The binder covered the exposed edge of a β-sheet, the sheet face beside it and part of a neighbouring helix on the target, a DUF1652 domain-containing protein from Pseudomonas.

Target sequence: MALSELELRHIIERSFLPLQCKCVIDSRGELSVELLDQSTGRNLIAGGIPRSHFDSCRGIANFVAEMKAQLATQGGGEAVSRRG

Starting minibinder, 75 residues: GPIEIRFERDPESGSAIALVFGNYNEFSSGEAITRSVIAALERALARSTDESERRFLRGVIAMQREELRRILAAQ

Backbone model:
Amino acid sequence: MALSELELRHIIERSFLPLQCKCVIDSRGELSVELLDQSTGRNLIAGGIPRSHFDSCRGIANFVAEMKAQLATQGGGEAVSRRG
Amino acid sequence: GPIEIRFERDPESGSAIALVFGNYNEFSSGEAITRSVIAALERALARSTDESERRFLRGVIAMQREELRRILAAQ
């Protein structure tokens, strides 16, 4: 997939709707995202995501689903990984 | 505090991923929550001994400091 940085950011941000998403790709190609659920005020920041997660449409879809699950449930099905 | 940080392992890369949870309704402005996120991340970095975690924390701190700069410049 030969997308410009702007196109990639746009795809990622649209994929998170209706959550508001701001994303940044650094000079090494690692992604950071900030997600905001405007209905609750809750936000999630995830950073340092390797480029390999965004080199394909499947990778992007998997990442988006995982982040939405993390925001909704704080653990996405791993009960032993909860920490305060 | 109102900022929670959790680390998880990415199963594909084995690297730590920092997840930072907050709520905008607990802060007076985007500047305020961004400053609080940075402070929480810096405390976590000061305590961390895992290089994968430390690399992640430094990256997110840098991103948040840049975001803070943009917020301040827009005022």
């Amino acid at each position: 997939m030969a997308l410009s940085e702007l196109e990639l950011r746009h795809i990622i941000e649209r994929s998170f709707l209706p959550l508001q998403c701001k994303c940044v790709i650094d000079s090494r190609g690692e992604l950071s995202v900030e997600l905001l659920d405007q209905s609750t005020g809750r936000n999630l920041i995830a950073g340092g995501i390797p480029r390999s997660h965004f080199d394909s449409c499947r990778g992007i879809a998997n990442f988006v689903a995982e982040m939405k699950a993390q925001l909704a449930t704080q653990g996405g099905g791993e009960a032993v990984s909860r920490r305060g | 505090g109102p900022i929670e940080i959790r680390f998880e392992r990415d199963p594909e890369s084995g690297s730590a991923i920092a997840l930072v949870f907050g709520n905008y309704n607990e802060f007076s402005s985007g500047e305020a929550i961004t400053r609080s996120v940075i402070a929480a991340l810096e405390r976590a970095l000061a305590r961390s001994t895992d290089e994968s975690e430390r690399r992640f924390l430094r990256g997110v701190i840098a991103m948040q400091r840049e975001e803070l700069r943009r917020i301040l410049a827009a005022q």

The binder's second strand paired with the target's edge strand, making backbone hydrogen bonds to target Asn43 and Ile45, while its two helices lay against the target's sheet. All structures and binding effects here were computed, not measured, and may be mistaken. Each design was made from and compared with the baseline, the best design up to that point.

G22H, in the binder's second strand, ranked far lower than the starting design. Binder Gly22 had made a backbone hydrogen bond with target Asn43, and with histidine there the binder could not be placed reliably on the target. A bulky ring may have been hard to fit where the strands met.

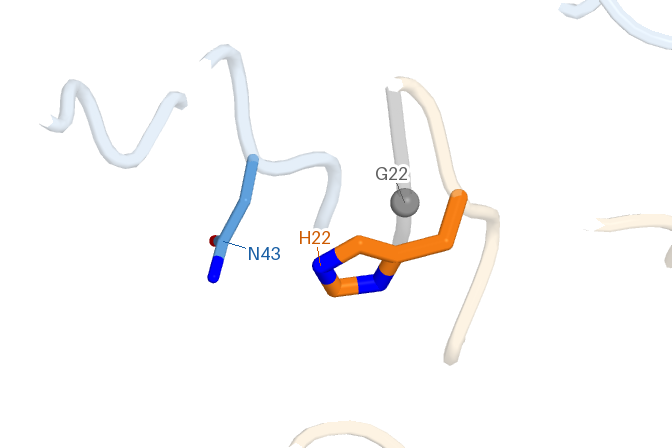
G22H is shown with target Asn43; in the close-ups the old side chain is gray, the new one orange and target residues blue. Here and below, any dashes link polar atoms that lie close in one sampled model; a bond that most other predictions lack is treated as absent in the text.

I33L, in the binder's first helix, left the ranking about level, and the baseline stayed. Leucine rested against target Asn43 as isoleucine had, in keeping with their similar size and hydrophobicity. Binder Tyr24 lost its hydrogen bond to target Glu34 at no evident net cost.

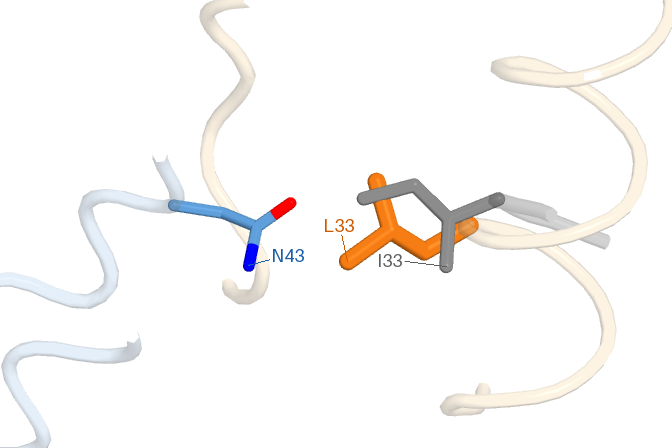
I33L is shown beside target Asn43.

With N23S, computed binding went down sharply. Binder Asn23, at the end of the second strand, had hydrogen-bonded to the backbone of target Thr40 and touched Gly41. The serine design gave no dependable model of the complex. Serine can also donate a hydrogen bond, but it may have been too short to reach that backbone.

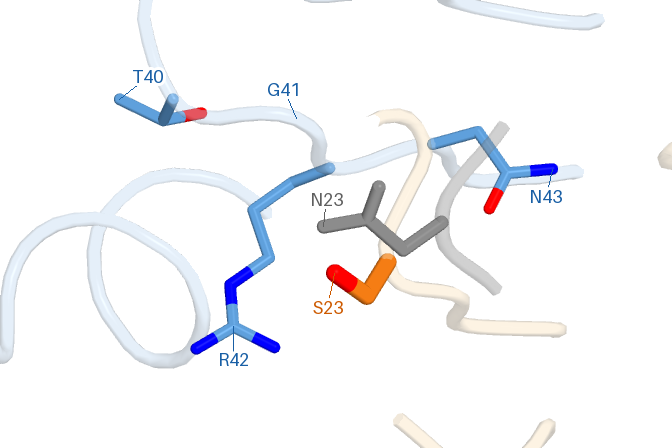
N23S is shown with target Thr40, Gly41, Arg42 and Asn43.

A40R was expected to be a much weaker binder. Ala40, in the binder's first helix, had no consistent contact with the target, and the arginine design found no convincing placement. The contacts did not explain this, though a long, charged side chain might have disturbed the binder's own packing.

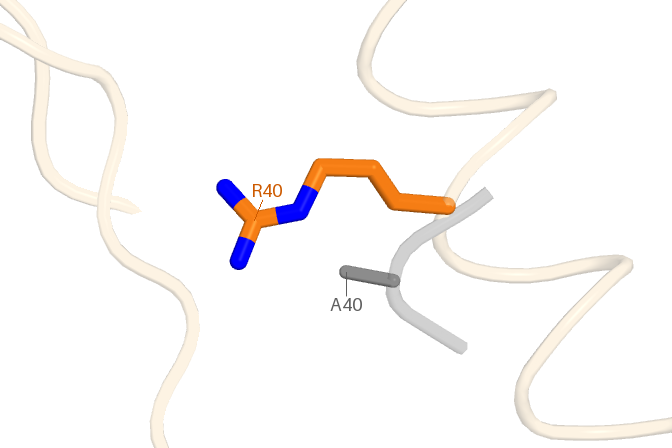
A40R is shown with no target residue near enough to draw.

L19V, in the second strand, ranked far worse. Binder Leu19 had lain against target Leu44, Ala46, Met67 and Gln70, a largely hydrophobic patch between strand and helix. With valine, the binding arrangement became uncertain. The shorter side chain probably could not span the patch.

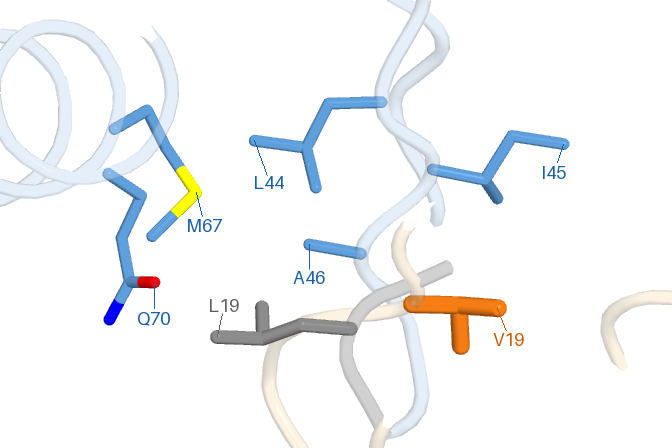
L19V is shown with target Leu44, Ile45, Ala46, Met67 and Gln70.

I33F ranked higher and became the baseline. Phenylalanine kept the contact with target Asn43, while binder Tyr24 lost both its own contact with that residue and its hydrogen bond to target Glu34. Since leucine had made no difference, the gain may have come from a broad, flat ring covering the asparagine's amide better than a branched chain.

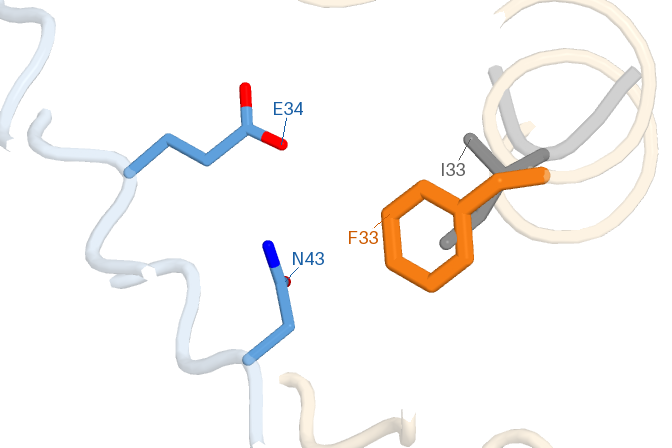
I33F is shown near target Glu34 and Asn43.

Computed binding went up with A18V, and the change was carried forward. In the second strand, valine made the same backbone hydrogen bond with target Gly47 as alanine had. Elsewhere, binder Ser13 met target Pro50, and binder Gln64 gained a hydrogen bond to target Glu34. Valine favors β-structure, so it may have steadied the pairing strand.

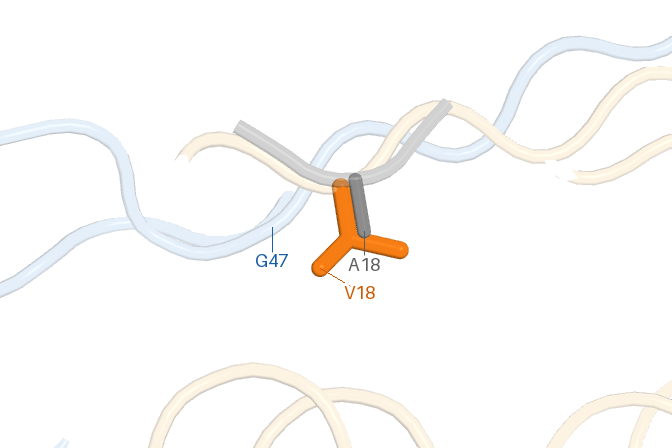
A18V is shown beside target Gly47.

E67K, in the binder's second helix, was expected to be a stronger binder and became the baseline. Binder Glu67 had formed a salt bridge with target Lys22; the lysine instead lay along target Glu34 and formed a salt bridge there. Contacts from binder Ser13 to target Pro50 and from binder Tyr24 to target Gly41 were lost. The sheet offered both charges, and the acidic partner was apparently the more useful one.

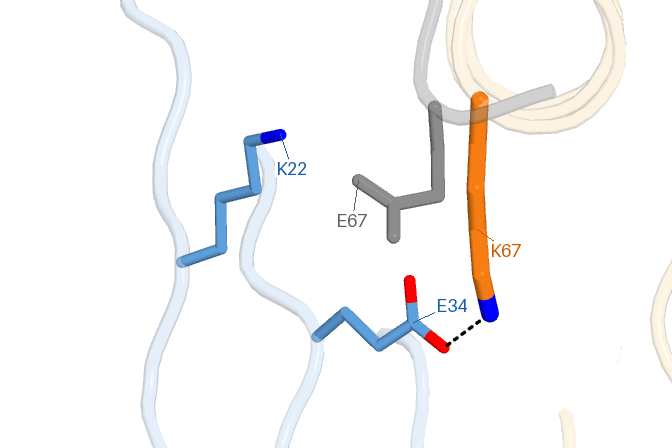
E67K is shown with target Lys22 and Glu34.

G22Y ranked far below that baseline. Tyrosine kept the backbone bond with target Asn43, packed against Asn43 and Ile45, and hydrogen-bonded to Glu34. The binder's first strand also paired with the target's tail at Ser81. However, binder Asn23 lost its bond to target Thr40, and binder Tyr24 and Phe33 both left target Asn43. Taken with the histidine result, this suggested that a large residue here displaced contacts worth more than those it added.

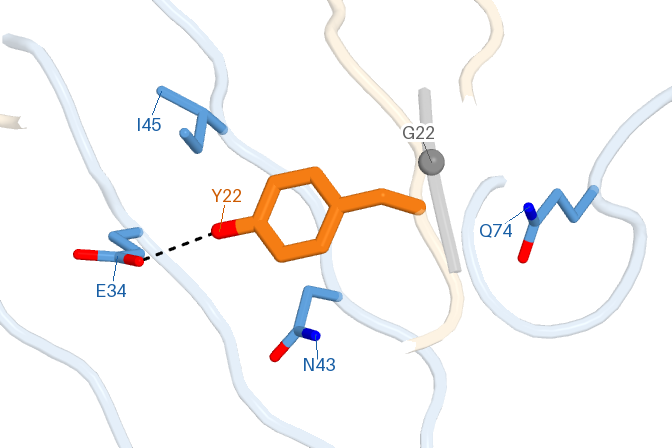
G22Y is shown with target Glu34, Asn43, Ile45 and Gln74.

F33D sent computed binding steeply down. The ring that had covered target Asn43 was gone, and no trustworthy complex emerged. Aspartate is short, costly to bury and a poor helix former, any of which could have contributed.

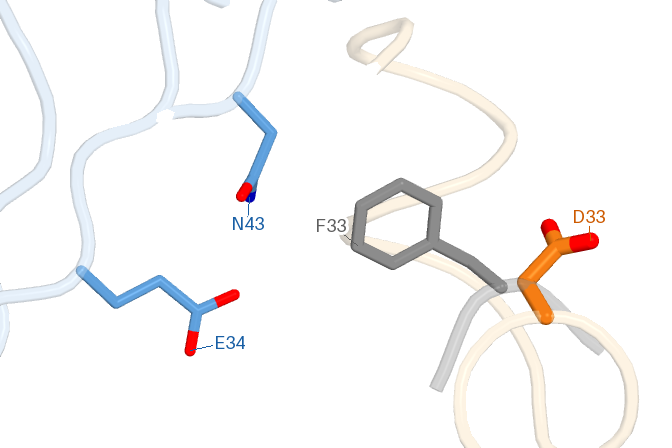
F33D is shown laid onto the earlier design's pose, with target Glu34 and Asn43.

F33G ranked far lower as well. Glycine made no lasting contact with the target. Binder Phe27 came against target Asn43 and Ile45, and binder Tyr24 against target Gly41, but binder Asn23 and Asn25 lost their hydrogen bonds to target Thr40. Removing the side chain seemed to rearrange the neighbouring loop, and glycine may also have loosened the helix.

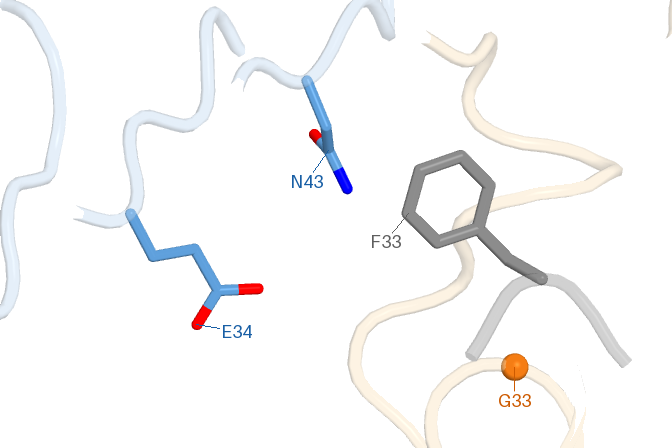
F33G is shown near target Glu34 and Asn43.

L19V, repeated on the current baseline, again ranked far worse. This time the contacts could be compared: leucine had reached target Leu44, Ala46 and Met67, whereas valine reached only Leu44. Binder Tyr24 also came off target Asn43. This supported the idea that the patch needed leucine's length.

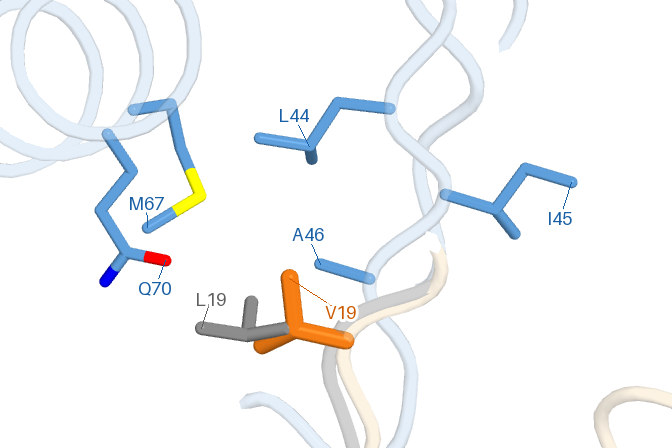
L19V is shown among target Leu44, Ile45, Ala46, Met67 and Gln70.

F21I, in the second strand, was predicted to bind much more weakly. Binder Phe21 had bridged target Leu44 on the edge strand and Gln70 and Gln74 on the helix. Isoleucine retained only Gln74, and binder Tyr24 lost touch with target Asn43. Hydrophobicity alone was apparently insufficient without the ring's reach.

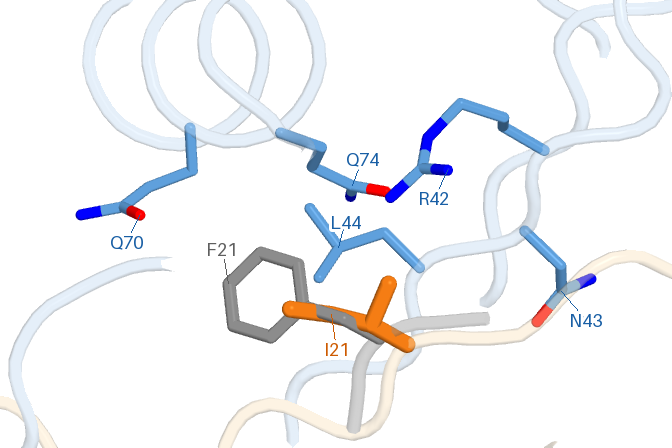
F21I is shown with target Arg42, Asn43, Leu44, Gln70 and Gln74.

F33Y ranked better and took over as the baseline. The ring still lay against target Asn43, and the residue now hydrogen-bonded to it too. A hydroxyl suits an amide partner, which plausibly explained the gain, even though binder Glu8 now sat near the like-charged target Glu66.

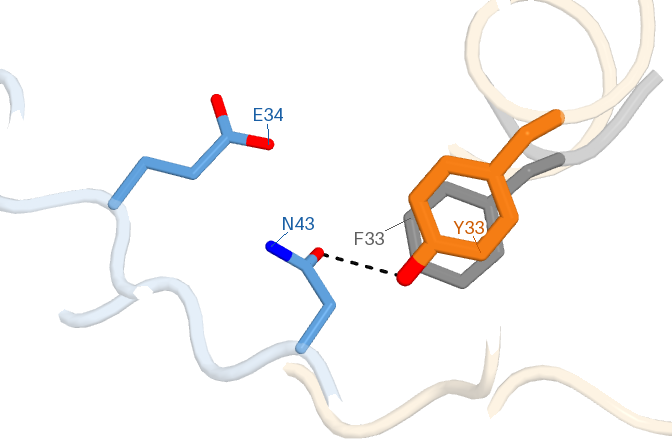
F33Y is shown with target Glu34 and Asn43.

With E8M, in the binder's first strand, computed binding went down. Methionine removed the charge repulsion with target Glu66 and packed against it, but gave up the glutamate's hydrogen bond to target Gln70. Binder Leu19 gained contact with target Gln70, while binder Met63 lost target Val33. The hydrogen bond may have been worth more than the repulsion cost.

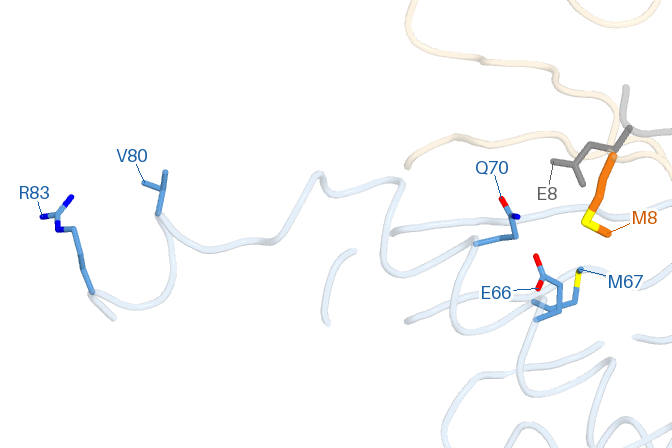
E8M is shown with target Glu66, Met67, Gln70, Val80 and Arg83.

F56A, in the second helix, ranked higher and was kept. Binder Phe56 had pressed against target Glu30, Gly47 and Gly48, whereas alanine only grazed the glycines. Binder Arg55 lost its salt bridge with target Glu30, but binder Val37 and Val60 settled onto target Ile45, and binder Asp10 onto target Pro50. The large ring may have been propping the helices away from the sheet.

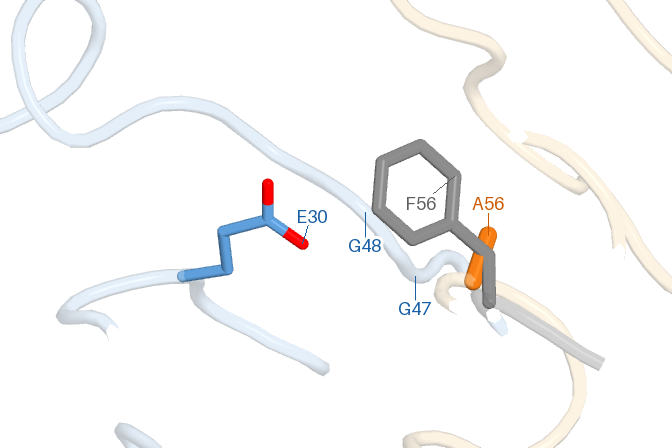
F56A is shown with target Glu30, Gly47 and Gly48.

The best design overall carried A18V/I33Y/F56A/E67K. It ranked far higher than the start, and its interface was predicted with confidence.

Final sequence: GPIEIRFERDPESGSAIVLVFGNYNEFSSGEAYTRSVIAALERALARSTDESERRALRGVIAMQREKLRRILAAQ

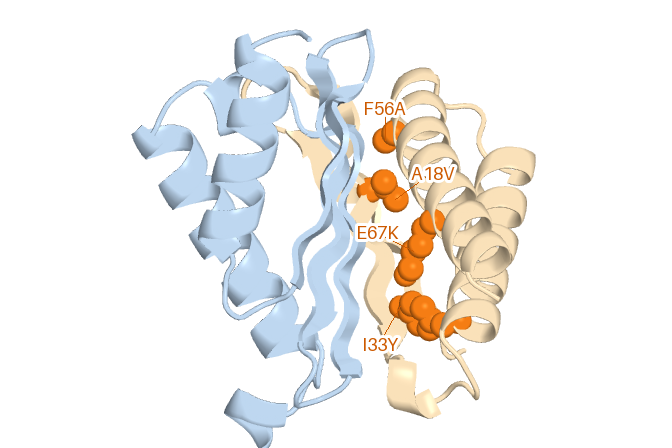
The final complex is shown with the target in pale blue, the binder in pale orange and side chains that differ from the start as orange spheres.

Against this target, the predictions favored a binder strand paired with the sheet edge, with the backbones of binder Val18, Val20 and Gly22 bonded to target Gly47, Ile45 and Asn43. They preferred valine to alanine at binder position 18, glycine at 22, and the long hydrophobic side chains of Leu19 and Phe21 around target Leu44. Binder Asn23 and Asn25 held the target's loop through the backbone of Thr40.

From the binder's helices, the predictions favored an aromatic residue at 33, best of all tyrosine, against target Asn43, a small residue at 56 opposite the target's glycines, and lysine at 67 facing target Glu34. They disfavored bulky rings at binder position 22, smaller side chains at 19, 21 and 23, aspartate or glycine at 33, arginine at 40, and methionine in place of the hydrogen-bonding glutamate at 8.